The target is a lipoprotein with a Yx(FWY)xxD motif, from Pseudomonadota.

Target sequence: MRKLTLATVLSMLISAPLFAAPAMTGDSTKGEILTDAQGMSLYTFDKDSNGLSACYDACAQNWPPLLAEAGAEADGDFAISERSDGGLQWTYKGAPLYGFVKDQQAGDITGDGVKDVWHLARP

Starting antibody Fv, numbered sequentially along each chain: VH: EVQLVQSGAEVKKPGSSVKVSCKASGGTLSLSDISWVRQAPGQGLEWMGVIILIFGIINYAQKFQGRVTITADESTSTAYMELSSLRSEDTAVYYCARKDLIKERRVSWGQGTLVTVSS VL: NFMLTQPHSVSESPGKTVTISCTRSSGDIRWWYVQWYQQRPGSAPTTVIYETRKRPSGVPDRFSGSIDSSSNSASLTISGLKTEDEADYYCQSAGSSNRKRVFGGGTKLTVL

Predicted complex (target, then binder):
Amino acid sequence: MRKLTLATVLSMLISAPLFAAPAMTGDSTKGEILTDAQGMSLYTFDKDSNGLSACYDACAQNWPPLLAEAGAEADGDFAISERSDGGLQWTYKGAPLYGFVKDQQAGDITGDGVKDVWHLARP
Amino acid sequence: EVQLVQSGAEVKKPGSSVKVSCKASGGTLSLSDISWVRQAPGQGLEWMGVIILIFGIINYAQKFQGRVTITADESTSTAYMELSSLRSEDTAVYYCARKDLIKERRVSWGQGTLVTVSS
Amino acid sequence: NFMLTQPHSVSESPGKTVTISCTRSSGDIRWWYVQWYQQRPGSAPTTVIYETRKRPSGVPDRFSGSIDSSSNSASLTISGLKTEDEADYYCQSAGSSNRKRVFGGGTKLTVL
């Protein structure tokens, strides 16, 4: 029980920076990229400015923001930006991060270059 | 340090309008949001609406929709709130509250403007 | 739509610790920042906690903010109470719709 609890207690420690990390580095056919914890590609949006998202409503339905919890802390190049609607979104090097609903599995990068304003987030 | 200085107290009749100003001195409004909040005598704080200047976004609390207009003049670093069709229950202290969206994201408050609506 | 519920009043003796609760009626409090404002009689509010746990410069470290996801609430804790802490305290948070900002009803802290 204690040995199993110690292994699963690491899940109770998910509030630690490593377990609360918003993104990972993954390989893609276009090089090294940022992914969420499920390996899904993350993107940046050229119309964002000063670390603030411009993507709401239908935009956010297609490009869901990478959400952060209020208790999370900035770590390295990752920080939290409050969206104009109050939602909390992870940024990387000042750029808000998004998924893309048309990516169906880890390794998909179908959002890169969309409308010339969406780009893979890179480390 | 940005200070918020509001216009002076006003006495208004029912049915009229009031426009309260909020000037940011020692800084700009451009990378901030400005909320308007009121407090009736002996009551709590009530949010009225927000202007988010970098995106030109304005949203009003449903209770005030149709009676409130929030604007800003970036050249003078001044935000405005106009409340129309005044009633006696609109008697309150009106505050502007500014949040810097980039660096220090805490809210700073103006000194308040007493608006008294009486016949 | 959501509400923030605070106790109407709390009291405690100088040197003791008080906790003021702020319960969110819908939506998970973990996904929204909570601010705490202090308002002394006749004065504008001032910020004592922002971004759920952060203290502005000049606010004593005896002021702290926390959340409890199981009760969907935030708390302001003031340790080492001083008579100068006697004030009204408001929590404030946001929701996803219409850039709405919501204040709690306020808590009158009496230091006896």

All structures and effects on binding described here are computed predictions, not measurements.

## Design 1: heavy-chain F55

Changing F to H at heavy-chain position 55, in CDR-H2, improves predicted binding over the start. The phenylalanine lies against target loop residues L52, S53 and A54. Histidine keeps the A54 contact and hydrogen-bonds to the S53 backbone, suggesting that a polar ring suits this loop. Heavy-chain R105 also gains a hydrogen bond to the backbone of target I80. This design becomes the running best.

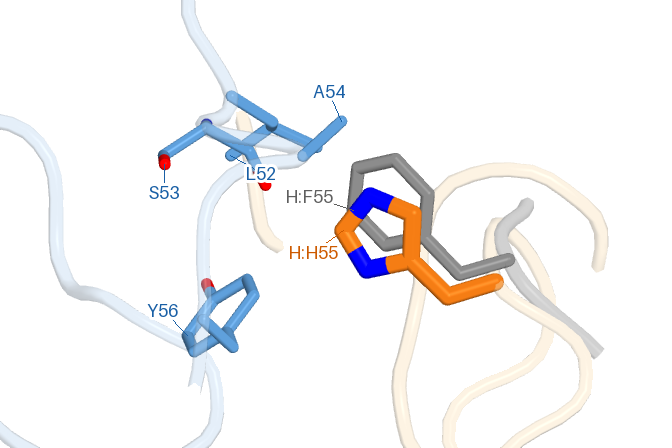
F to H at heavy-chain position 55, with the old side chain gray, the new one orange, and target L52, S53, A54 and Y56 blue. These views use one predicted model apiece and draw its polar contacts as dashes; a bond that most other predictions lack is treated as absent in the text.

## Design 2: light-chain A94

With A to Y at light-chain position 94, in CDR-L3, predicted binding is greatly reduced. Alanine only grazes target D85 and G86, whereas tyrosine rests against G86. The ring may be too bulky here, although the contacts alone do not explain the loss. Alanine stays.

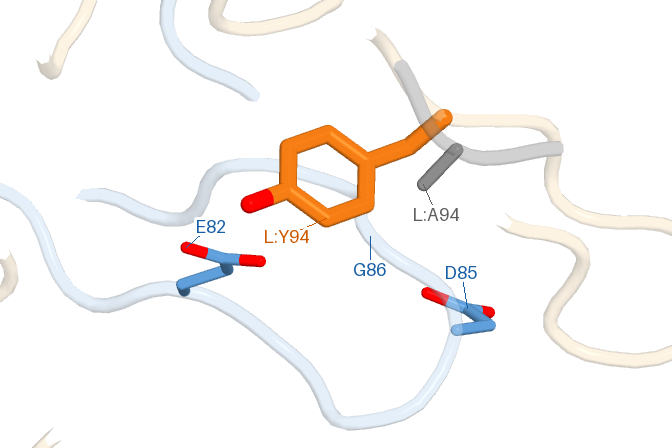
A to Y at light-chain position 94, with target E82, D85 and G86.

## Design 3: heavy-chain R106

R to F at heavy-chain position 106, in CDR-H3, leaves predicted binding essentially unchanged. Neither side chain engages the target consistently, which probably explains why removing the charge matters little. The change is not kept.

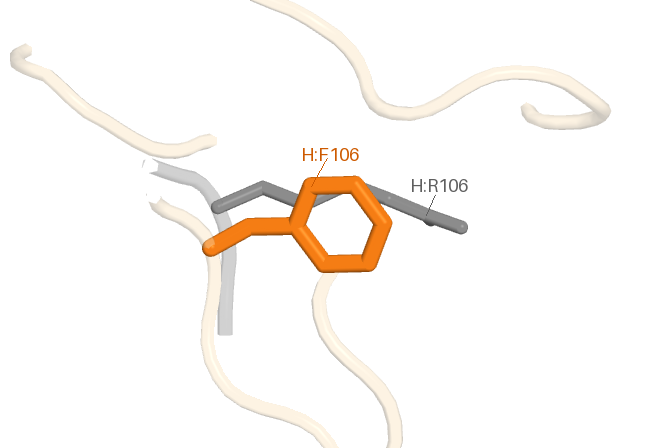
R to F at heavy-chain position 106, with no target residue near enough to draw.

## Design 4: light-chain W31

Changing W to Y at light-chain position 31, in CDR-L1, reduces predicted binding. Tryptophan spreads across target L67, A68 and E69, while tyrosine contacts only E69, to which it hydrogen-bonds. That bond and added packing of light-chain Y33 against target E82 apparently cannot replace broad coverage of the loop. The running best stands.

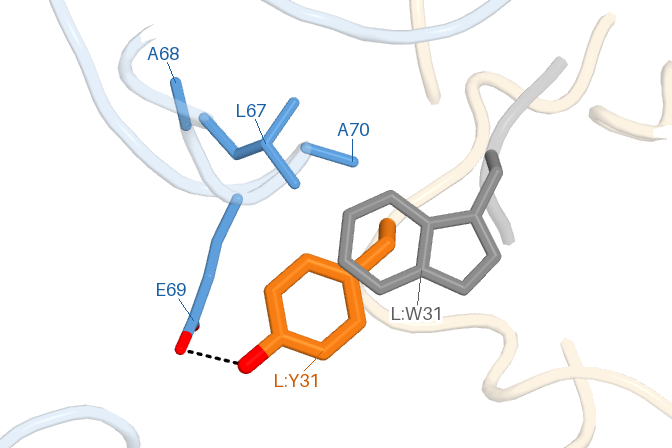
W to Y at light-chain position 31, with target L67, A68, E69 and A70.

## Design 5: light-chain Y33

After Y to H at light-chain position 33, in CDR-L1, predicted binding is sharply reduced. In the running best, tyrosine sits against target A70 and L88. The smaller, more polar histidine may suit these nonpolar residues poorly, but the variant cannot be placed reliably on the target, so its contacts are unknown. Tyrosine is retained.

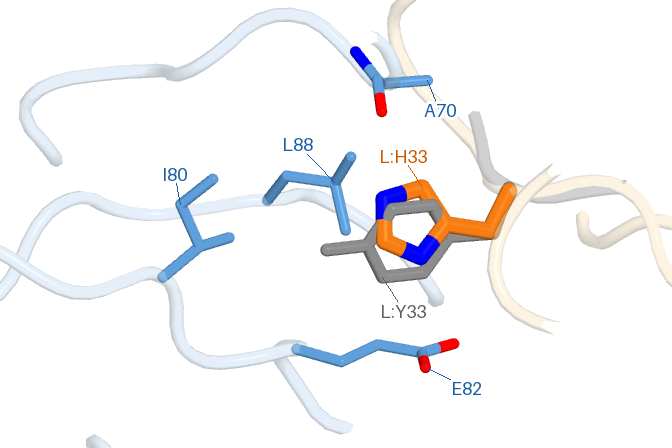
Y to H at light-chain position 33, overlaid on the earlier pose, with target A70, I80, E82 and L88.

## Design 6: heavy-chain I102

I to G at heavy-chain position 102, in CDR-H3, reduces predicted binding and is set aside. Isoleucine packs against target N50 and L52, while glycine makes no lasting contact. The hydrogen bond from heavy-chain R105 to the target I80 backbone also disappears. Lost packing and a more flexible CDR-H3 are both plausible causes.

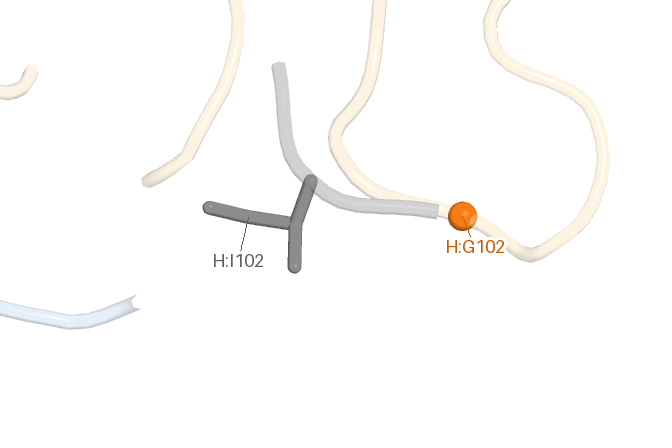
I to G at heavy-chain position 102, with the old binder overlaid on the new pose and no target residue near enough to draw.

## Design 7: light-chain W31

With W to K at light-chain position 31, predicted binding is reduced. Lysine gives up the ring's contacts with target L67, A68 and E69 and merely brushes G86, G87 and L88. Light-chain W32 loses its packing against target G87, and light-chain R99 its hydrogen bond to target S84.

In exchange, heavy-chain H55 hydrogen-bonds to target S84, and light-chain R30 and Y33 pack against target E69 and E82, respectively. These gains seem insufficient to replace the broad ring, and tryptophan stays.

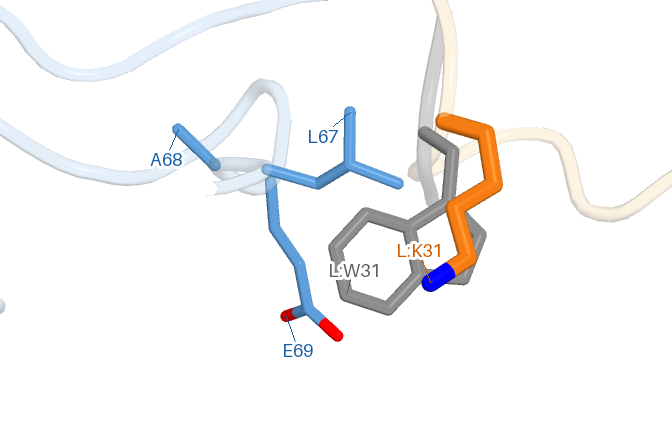
W to K at light-chain position 31, with target L67, A68 and E69.

## Design 8: heavy-chain L31

Changing L to R at heavy-chain position 31, in CDR-H1, reduces predicted binding. Leucine rests against target N50, which arginine hardly reaches. A compact nonpolar side chain probably fits better here than a long, charged one. The running best keeps leucine.

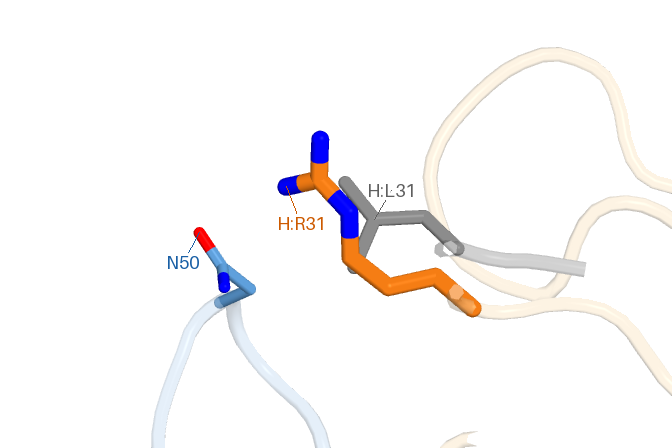
L to R at heavy-chain position 31, with target N50.

## Design 9: light-chain S96

With S to G at light-chain position 96, in CDR-L3, predicted binding is improved. Serine makes only glancing contact with target D85 and glycine has no stable contact, so local interactions do not explain the gain. Glycine may let the loop settle more favorably, and elsewhere light-chain Y33 gains packing against target E82. The change joins heavy-chain H55 in the running best.

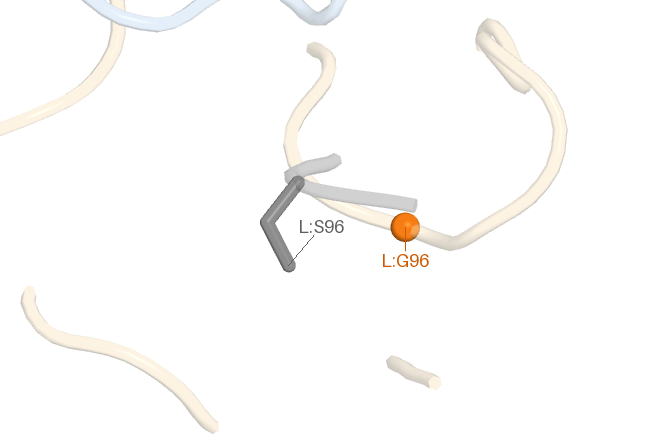
S to G at light-chain position 96, with the old binder overlaid on the new pose and no target residue near enough to draw.

## Design 10: light-chain R101

R to S at light-chain position 101, in CDR-L3, greatly reduces predicted binding. Arginine hydrogen-bonds to the backbone of target S84, which serine appears too short to reach. Light-chain R99 also loses its hydrogen bond to that residue, suggesting that the arginines hold this target loop together. The change is discarded.

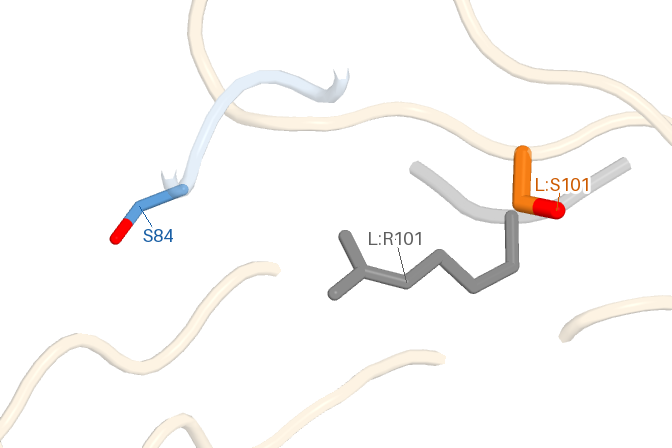
R to S at light-chain position 101, with target S84.

## Design 11: light-chain R99

After R to N at light-chain position 99, in CDR-L3, predicted binding is reduced. Arginine hydrogen-bonds to target S84 and lies along S84 and D85. Asparagine bonds to the S84 backbone but lacks this packing, which seems to matter more than a new backbone hydrogen bond between light-chain G95 and target D85. Arginine remains.

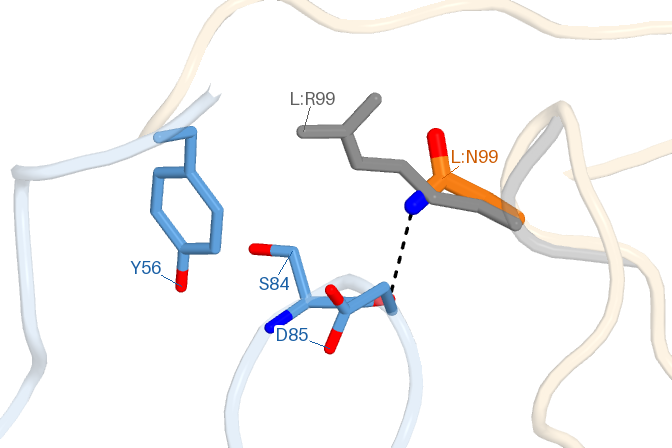
R to N at light-chain position 99, with target Y56, S84 and D85.

## Design 12: light-chain Y33

Changing Y to F at light-chain position 33 reduces predicted binding. Phenylalanine meets target A70, E82 and L88 just as tyrosine does, although light-chain R99 loses its packing against target S84. The hydroxyl may help position the ring or suit the nearby acidic E82, but the contacts show no direct role for it. Tyrosine stays.

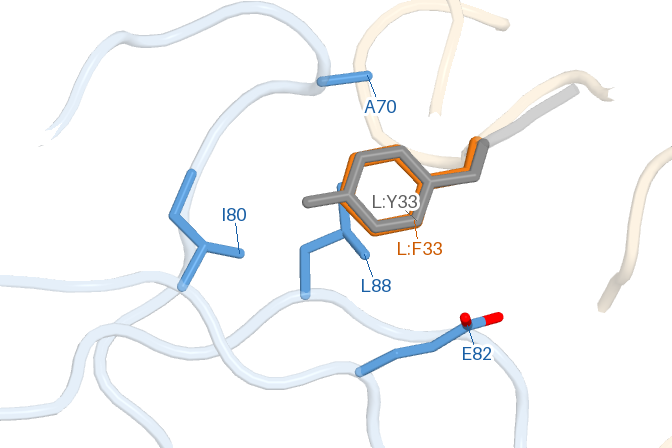
Y to F at light-chain position 33, with target A70, I80, E82 and L88.

## Design 13: heavy-chain I102

With I to F at heavy-chain position 102, predicted binding is reduced. Phenylalanine preserves isoleucine's contact with target N50 but loses L52. Taken with the glycine variant, this suggests that the site depends on side-chain shape as well as nonpolar bulk. The running best keeps isoleucine.

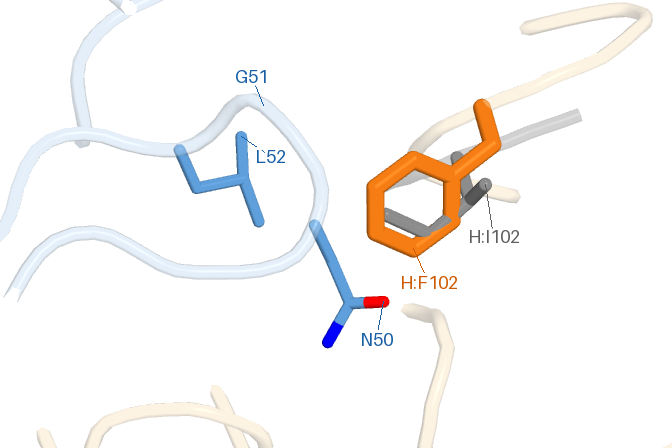
I to F at heavy-chain position 102, with target N50, G51 and L52.

## Design 14: light-chain I29

I to Y at light-chain position 29, in CDR-L1, reduces predicted binding and is not adopted. Either residue only skims target A70, so the effect is probably indirect. Light-chain Y33 loses its packing against target E82, and light-chain E51 comes close to that same glutamate, where the negative charges would be expected to repel.

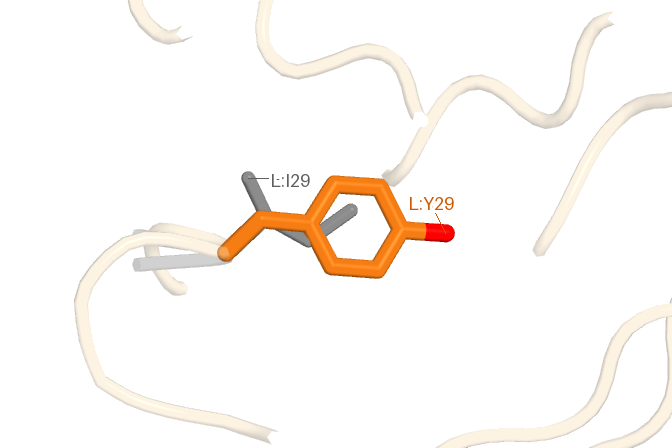
I to Y at light-chain position 29, with no target residue near enough to draw.

## Design 15: light-chain W32

Changing W to F at light-chain position 32, in CDR-L1, improves predicted binding. Tryptophan covers target G86 and G87. Phenylalanine covers only G86, but light-chain G95 gains a backbone-to-backbone hydrogen bond with target D85. The smaller ring may let CDR-L3 approach this stretch more closely. The change is carried into the running best.

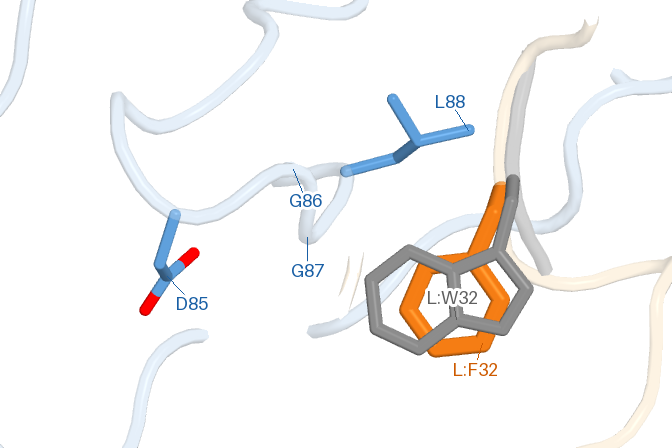
W to F at light-chain position 32, with target D85, G86, G87 and L88.

## Design 16: light-chain Y33

With Y to V at light-chain position 33, predicted binding is greatly reduced. Tyrosine spans target A70, E82 and L88, a reach that valine probably cannot match. The variant's modelled placement is too uncertain to confirm this. The change is dropped.

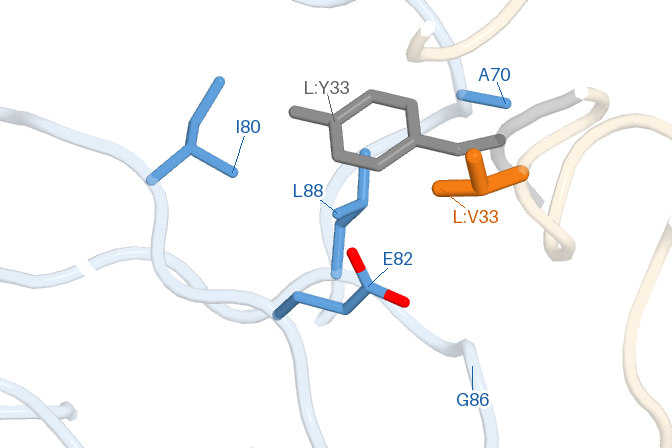
Y to V at light-chain position 33, overlaid on the earlier pose, with target A70, I80, E82, G86 and L88.

## Design 17: heavy-chain I52

I to Q at heavy-chain position 52, in CDR-H2, reduces predicted binding. Both residues pack against target S84, and glutamine adds a hydrogen bond to its backbone, so the contacts do not account for the loss. Burying a flexible polar side chain may cost more than the bond returns. Isoleucine is kept.

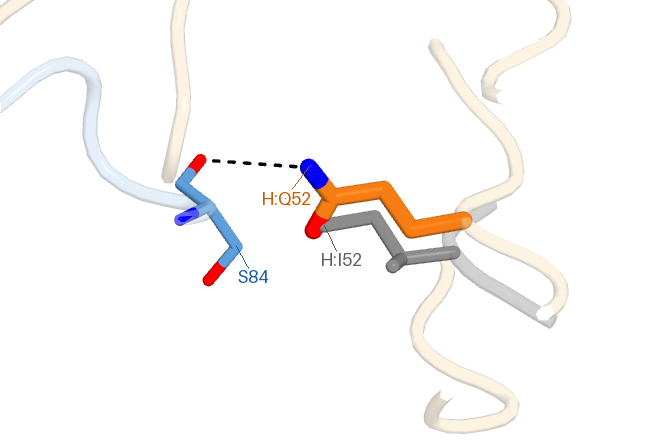
I to Q at heavy-chain position 52, with target S84.

## Final design and target preferences

Design 15 is the best overall, combining heavy-chain H55 with light-chain F32 and G96. Its predicted binding is greatly improved over the start, and its interface is modelled with confidence.

Final sequence: VH: EVQLVQSGAEVKKPGSSVKVSCKASGGTLSLSDISWVRQAPGQGLEWMGVIILIHGIINYAQKFQGRVTITADESTSTAYMELSSLRSEDTAVYYCARKDLIKERRVSWGQGTLVTVSS VL: NFMLTQPHSVSESPGKTVTISCTRSSGDIRWFYVQWYQQRPGSAPTTVIYETRKRPSGVPDRFSGSIDSSSNSASLTISGLKTEDEADYYCQSAGGSNRKRVFGGGTKLTVL

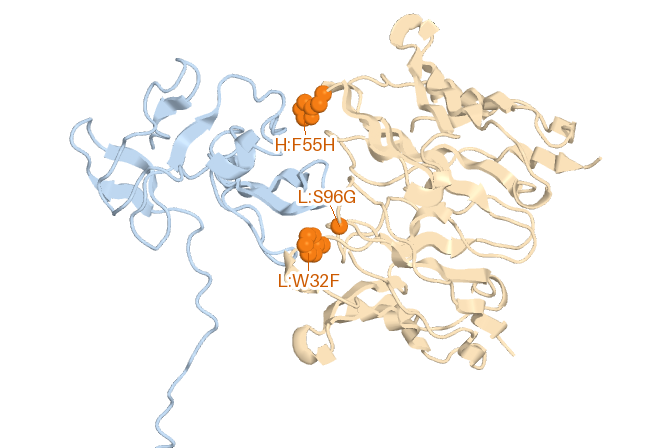
The final complex, with the target pale blue, the binder pale orange and side chains that differ from the start as orange spheres.

Along target N50 to A54, the predictions favor aliphatic packing from heavy-chain L31 and I102, and a ring that can hydrogen-bond to the backbone at heavy-chain position 55. Around target S84 to G86, they favor nonpolar heavy-chain I52, the long hydrogen-bond donors of light-chain R99 and R101, the modest ring of light-chain F32, and glycine at light-chain position 96. Target L67 to E69 is best covered by the broad ring of light-chain W31, and target A70, E82 and L88 by light-chain Y33, which even phenylalanine does not match.

Salt bridges from heavy-chain K99 to target E82 and from light-chain R30 to target E69 also support the modelled interface, as do heavy-chain I54 and L101 against target L52, although these positions are not varied.

The predictions most strongly disfavor histidine or valine at light-chain position 33, serine at light-chain position 101 and tyrosine at light-chain position 94. They also caution against exchanging well-packed nonpolar residues for charged ones, and against assuming that a new hydrogen bond alone will improve predicted binding.